# Minibinder substitutions against 7-carboxy-7-deazaguanine synthase

A tyrosine in a loop marked the binding site on 7-carboxy-7-deazaguanine synthase, which also included a strand tryptophan and two loop methionines. The starting design was a 64-residue minibinder that met this surface with two helices. All structures and binding effects were computed, not measured.

Target sequence: MLKVVEMFYSIQGEGTQVGVPSIFIRLYGCNLSCSFCDEELHKGAYEELSFDAVLERIKAYPSMNVIITGGEPSIYDLNGFIDFLQAHMYAVSVETNGYNFSNIASANWITYSPKDWNHIAKHGYDEVKFIVSKDSDVSKLLDFKSYKPLFIQPQNNAHTPNQENLAFCIAFVKANPRFILSVQLHKFLGVE

Starting binder: NAERRAFIGILERYLAVLEQNARKMYDSGETDADEEYKDEREHHDRLIARIRGQIAAATEILRQ

Structure prediction before any mutation:
Amino acid sequence: MLKVVEMFYSIQGEGTQVGVPSIFIRLYGCNLSCSFCDEELHKGAYEELSFDAVLERIKAYPSMNVIITGGEPSIYDLNGFIDFLQAHMYAVSVETNGYNFSNIASANWITYSPKDWNHIAKHGYDEVKFIVSKDSDVSKLLDFKSYKPLFIQPQNNAHTPNQENLAFCIAFVKANPRFILSVQLHKFLGVE
Amino acid sequence: NAERRAFIGILERYLAVLEQNARKMYDSGETDADEEYKDEREHHDRLIARIRGQIAAATEILRQ
């Protein structure tokens, strides 16, 4: 059984798959309370759904790309669910703060958004997305080295871009070109 | 069949990134300790094999 807050069909606005039409499955619960988290629904109402119930609902959407998000999905052992979806020919990616990579290891793609930059995991993911504000201490990012895609994403308001953080991130990426700018495209397009 | 082609396309994009990451990992020298990097290479190789298997299975169904 899965604790599902919502499922919806939209455009992936972030990371390597930006622009790809995708099915979002948001799970209940998180191991953290983050002031910059723009998703409050992970603490709200949820349904308990079987794997088959989820599959039946997402079959209504014309995409084979599934993004599991939340809260923090890796608080649950999702490998059985991920394997189930992938066996039904869905490509599955997971967005995580890095709580437990082993719980999501079977996914086709893992996006890691570390919240404590003093303790950035070195392994277990396929891309990194740093959420940055103009007030962030970016010195730890400058020390972090990886061959994987490294995204710098401005911390935005709940529904709109934050222009000060955007300007800061643009300048940071231009000065440090091993990073890639990610802008939460869906917030500029007016989609969920 | 359109759904199977879309599935293959998504996975081929991930595969392309993973293959590029492997090249960068090998070329960068940022793997300062080979033993420390061993688990990452095994995970990476296993993931590539999984994705290739998923693509192959979907491709075989399309040929029918």
């Amino acid at each position: 059984m899965l604790k599902v807050v919502e499922m919806f069909y939209s455009i992936q606005g972030e990371g390597t798959q930006v622009g790809v039409p995708s099915i979002f499955i948001r799970l209940y619960g998180c191991n953290l309370s983050c002031s910059f988290c723009d998703e409050e629904l992970h603490k709200g109402a949820y349904e308990e759904l079987s794997f088959d119930a989820v599959l039946e609902r997402i079959k209504a959407y014309p995409s084979m790309n599934v993004i599991i998000t939340g809260g923090e999905p890796s608080i649950y052992d999702l490998n059985g669910f991920i394997d189930f979806l992938q066996a039904h020919m869905y490509a599955v990616s997971v967005e995580t703060n890095g709580y437990n990579f082993s719980n999501i290891a079977s996914a086709n793609w893992i996006t890691y958004s570390p919240k404590d930059w003093n303790h950035i995991a070195k392994h277990g993911y396929d891309e990194v997305k740093f959420i940055v504000s103009k007030d962030s201490d970016v010195s730890k990012l400058l020390d972090f080295k990886s061959y994987k895609p490294l995204f710098i994403q401005p911390q935005n308001n709940a529904h709109t871009p934050n222009q000060e953080n955007l300007a800061f991130c643009i300048a940071f990426v231009k000065a440090n070109p091993r990073f890639i700018l990610s802008v939460q495209l869906h917030k500029f397009l007016g989609v969920e | 069949n359109a759904e199977r082609r879309a599935f293959i396309g998504i996975l081929e994009r991930y595969l392309a990134v993973l293959e590029q990451n492997a090249r960068k990992m090998y070329d960068s020298g940022e793997t300062d300790a080979d033993e420390e990097y061993k688990d990452e290479r095994e995970h990476h190789d296993r993931l590539i094999a999984r994705i290739r298997g998923q693509i192959a299975a979907a491709t075989e169904i399309l040929r029918q």

Each mutant was compared with its parent, the best design up to that point.

## E36D+Y37F

For the E36D+Y37F mutant, predicted affinity rose relative to the starting design. In helix 2, binder E36 had only grazed target K122 and H123, whereas the shorter D36 formed a salt bridge with K122. Binder Y37 had lacked a steady partner, but F37, without the hydroxyl, packed against target Y147. Either contact could have helped, and both substitutions were carried forward.

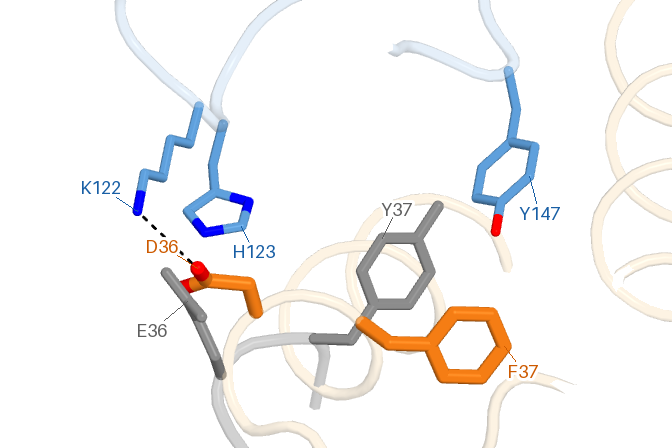
E36D+Y37F beside target K122, H123 and Y147, with old side chains gray, new ones orange and target residues blue. These views use one predicted model apiece and draw its polar contacts as dashes; the text follows the consensus of the predictions, so the two can differ.

## L18E+S28R

L18E+S28R reduced modelled target engagement, so the parent stayed. In helix 1, E18 retained the leucine's contact with target W109 but brought a carboxylate near target D126, a likely source of repulsion. Binder R28 still lay against target Y147 but lost the serine's hydrogen bond to it.

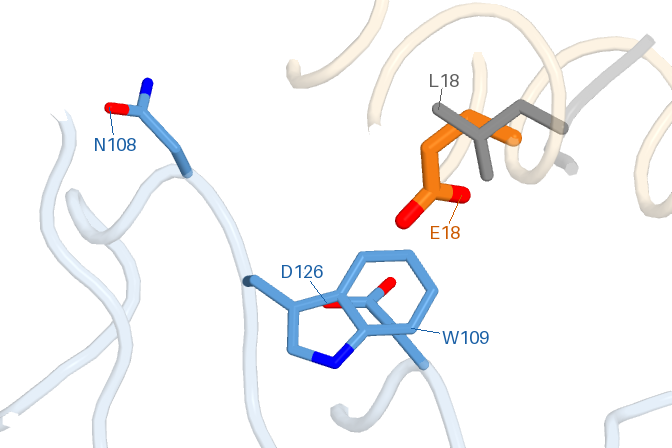
L18E near target N108, W109 and D126.

## E30I+L47N+R50I

Mutant E30I+L47N+R50I was predicted to be a far weaker binder and was dropped. In the binder's loop, I30 lost the glutamate's hydrogen bond to target Y147. In helix 2, I50 gave up the arginine's hydrogen bonds to the backbone of target A105 and S106. Binder N47 replaced a loosely placed leucine and hydrogen-bonded to target D126, apparently too little compensation.

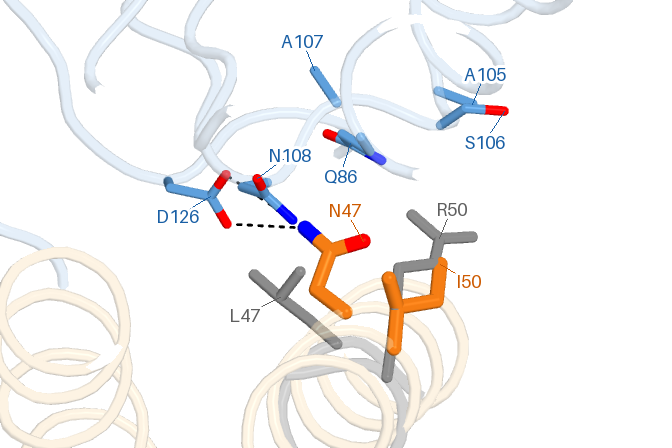
L47N+R50I with target A105, S106, N108 and D126.

## I10P+Y14L

With I10P+Y14L, computed affinity fell sharply, and the parent was retained. Binder I10 had rested on target M64, N65 and A91, while P10 reached only N65. Proline also lacks a backbone amide hydrogen and may have distorted helix 1. Binder L14 kept the tyrosine's contacts with target Q17 and W109 but lost N108.

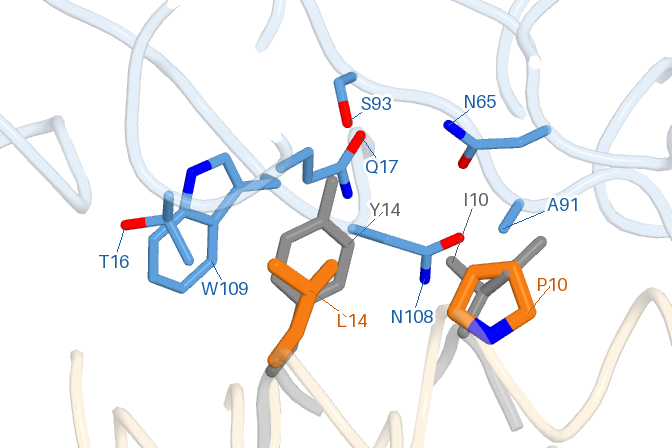
I10P+Y14L facing target Q17, N65, A91, N108 and W109.

## Y14T+S28F+A58W

Y14T+S28F+A58W greatly reduced predicted engagement and was set aside. The short binder T14 lost target Q17 and scarcely reached N108 and W109. Binder F28 spread over target K145, S146 and Y147 without the serine's hydrogen bond, and W58 in helix 2 met target M89 as alanine had. Added bulk elsewhere apparently did not offset the losses.

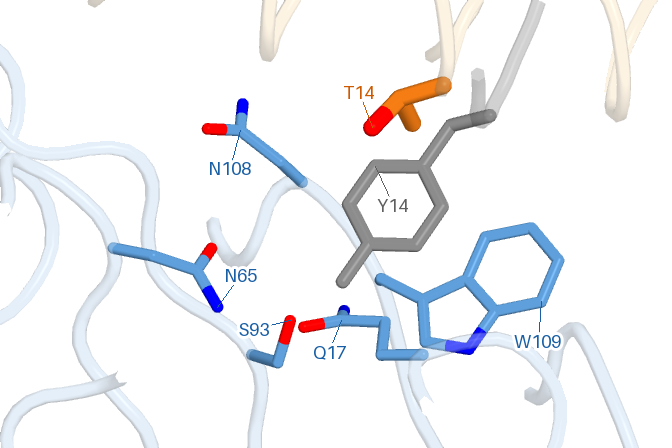
Y14T opposite target Q17, N108 and W109.

## S28H+F37L

Mutant S28H+F37L behaved in the model as a severely compromised binder and was not kept. Binder S28 and F37 had held target Y147 from separate helices, and neither replacement maintained any target contact. This suggested that enclosing the tyrosine mattered.

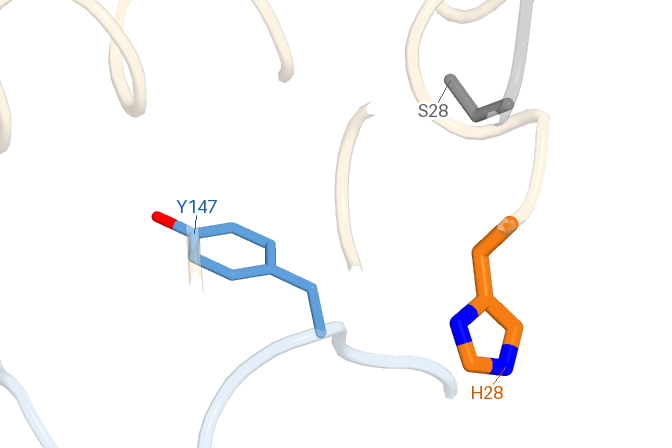
S28H next to target Y147.

## N21T+D39G

For N21T+D39G, predicted affinity rose above the parent's. In helix 1, N21 had only skimmed the target's Y147 loop, whereas T21 packed against Y147 and hydrogen-bonded to its backbone, roles suited to threonine's methyl and hydroxyl. This plausibly outweighed two losses: binder G39 gave up the aspartate's packing on target H123, and binder D36 lost its salt bridge to target K122. Both substitutions were kept.

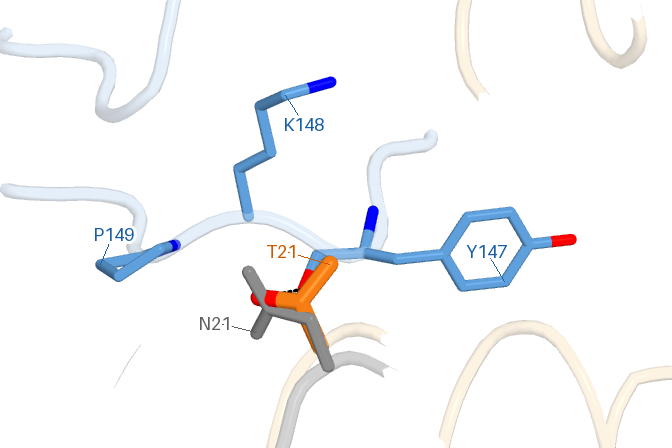
N21T alongside target Y147, K148 and P149.

## R4I+A6H+R50K

R4I+A6H+R50K improved computed engagement and became the parent. In helix 1, A6 had hardly reached target M64, while the larger H6 covered S63 and M64 and hydrogen-bonded to the M64 backbone. Binder K50 stayed against target S106 and traded a hydrogen bond to the A105 backbone for a salt bridge with target D83. Binder I4 met target M89 as arginine had. No single substitution could be credited.

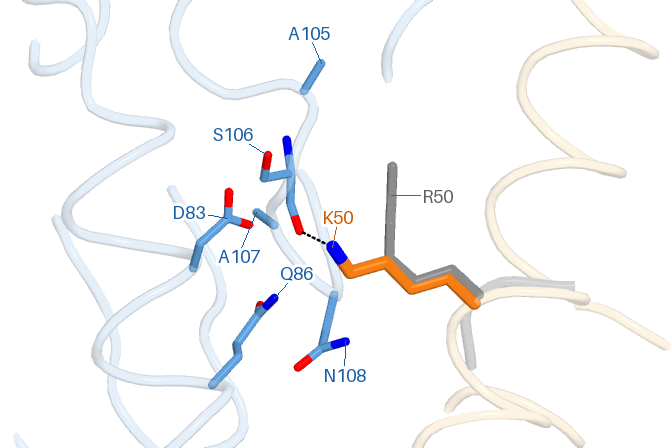
R50K among target D83, A105 and S106.

## I10Q+L47F+I51A

Mutant I10Q+L47F+I51A was predicted to bind about as well as the parent, which stayed. Binder F47 extended beyond the leucine's contact with target N108 to a patch including A107, W109 and D126. Binder Q10 gained a hydrogen bond to target Q17 but left M64, and binder A51 lost a marginal contact with target N108. Gains and losses may have cancelled.

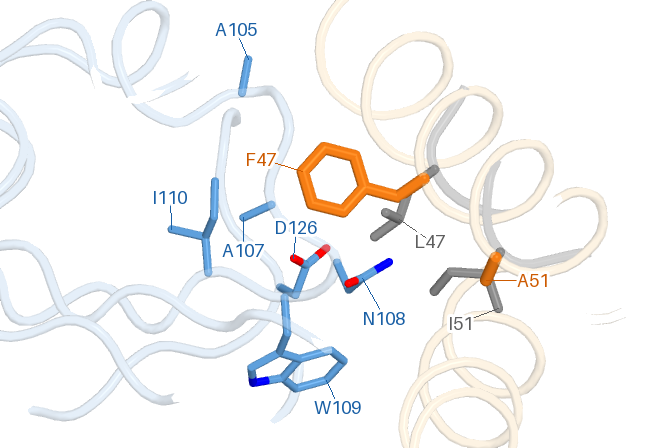
L47F+I51A with target A107, N108, W109 and D126.

## Y14L+K24L

With Y14L+K24L, expected affinity stayed level, and the parent was unchanged. Binder L14 again kept target Q17 and W109 while losing N108, and L24 in helix 1 leaned on target Y147 as lysine had. Leucine thus seemed sufficient at position 14, pointing to proline as the likelier problem in I10P+Y14L.

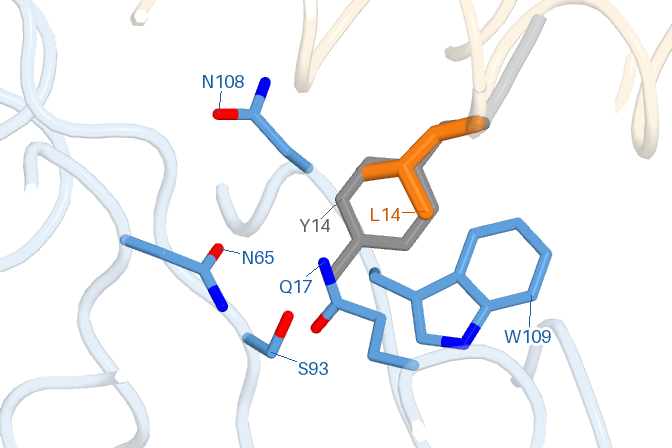
Y14L near target Q17, N108 and W109.

## K24F+S28W+K50T

K24F+S28W+K50T lowered predicted engagement and was discarded. Binder F24 lost most of the lysine's contact with target Y147. Binder W28 lay across target K145 to Y147, but the hydrogen bonds to Y147 from binder positions 28 and 30 disappeared, perhaps through crowding. The short binder T50 reached neither target D83 nor S106.

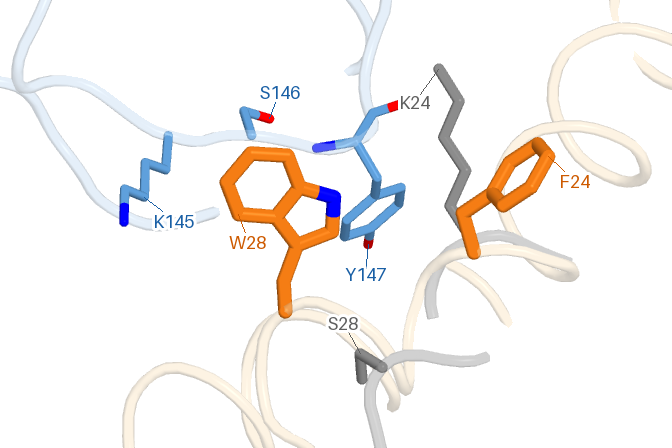
K24F+S28W by target K145, S146 and Y147, with the old binder laid onto the new pose.

## D36L+E40Y

Mutant D36L+E40Y was modelled as a weaker binder, so the parent remained. Binder L36 still touched target K122. In helix 2, Y40 hydrogen-bonded to the backbone of target Y147 and K148 but forfeited the glutamate's salt bridge to K148. Removing two negative charges beside target lysines probably cost more than the new bonds returned.

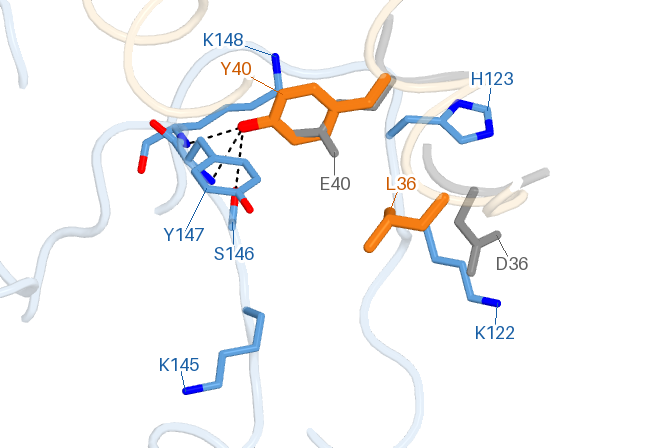
D36L+E40Y with target K122, Y147 and K148.

## H6M+D36E

For H6M+D36E, predicted affinity fell, and the pair was dropped. Binder M6 still covered target S63 and M64 but lacked the histidine's hydrogen bond. Binder E36 gained a salt bridge to target K122, while binder E40 stopped packing against target Y147. These mixed changes did not clearly explain the decline.

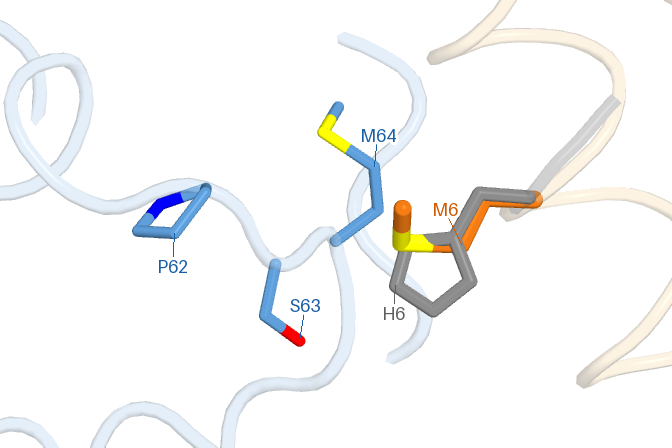
H6M beside target P62, S63 and M64.

## H6M+Y14L+H44N

H6M+Y14L+H44N improved modelled engagement, and all three substitutions were carried forward. In helix 2, H44 had made no lasting contact, whereas N44 hydrogen-bonded to target K148. Nearby, binder E40 gained hydrogen bonds to target S146 and the Y147 backbone. Binder M6 and L14 made the same contacts as in earlier mutants that had not improved, so H44N was the likeliest contributor, though it was not tested alone.

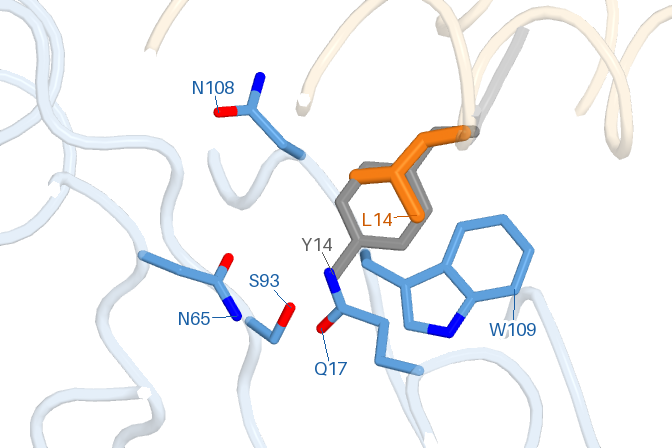
Y14L with target Q17, N65, N108 and W109.

## E3M+L14M+S28F

Mutant E3M+L14M+S28F was predicted to be a poorer binder and was not adopted. In helix 1, M3 added target P62 and S63 to the glutamate's M64 contact, and M14 exchanged target Q17 for N108 while keeping W109. Binder F28 lost the hydrogen bond to target Y147, and binder N44 lost its bond to target K148. The extra packing apparently could not replace these polar contacts.

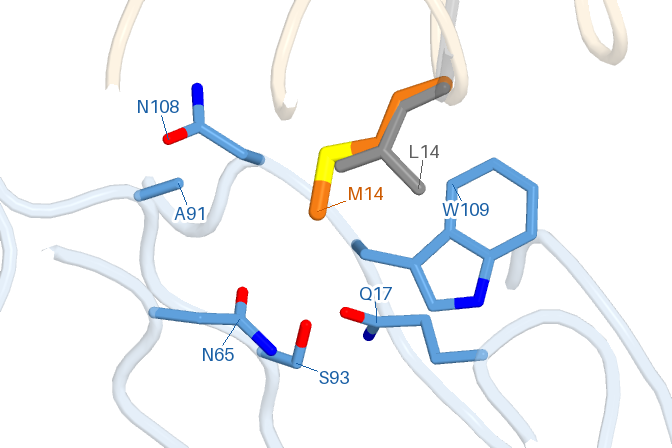
L14M facing target Q17, N108 and W109.

## R4I+A6M+Y14L+N21T+E36D+Y37F+D39G+H44N+R50K

The best design overall was the H6M+Y14L+H44N mutant, which differed from the start by these nine substitutions. It was predicted to bind far better than the start, with a confidently modelled interface.

Final binder: NAEIRMFIGILERLLAVLEQTARKMYDSGETDADEDFKGEREHNDRLIAKIRGQIAAATEILRQ

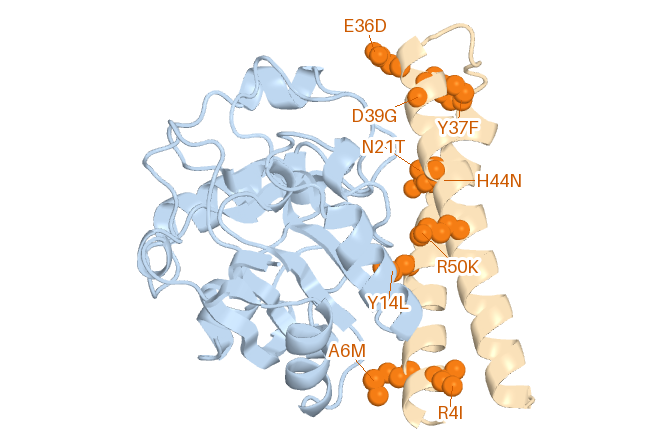
The whole final complex, with the target pale blue, the binder pale orange and side chains that differ from the start as orange spheres.

## What this target wanted from a binder

The predictions favored surrounding target Y147 with packing from binder T21, M25 and F37 and hydrogen bonds from binder S28 and E30. Next to it, target K148 was best matched by an acid at binder position 40 and a small amide at 44.

Helix 1 supplied the hydrophobic face. Binder M6, F7 and I10 covered the patch around target M64, M89 and A91, while binder L14, V17 and L18 covered target W109. Position 14 appeared to accept either leucine or tyrosine, and the favored designs kept a long basic side chain at position 50.

The predictions disfavored mutants with proline within helix 1, a short side chain at 14, an acid at 18 near target D126, or no charge at 40 or 50. Every mutant that enlarged binder S28 also fared worse. Because substitutions came in groups, these preferences remained inferences, but added bulk was generally disfavored when it displaced a hydrogen bond or salt bridge at the target's Y147 loop.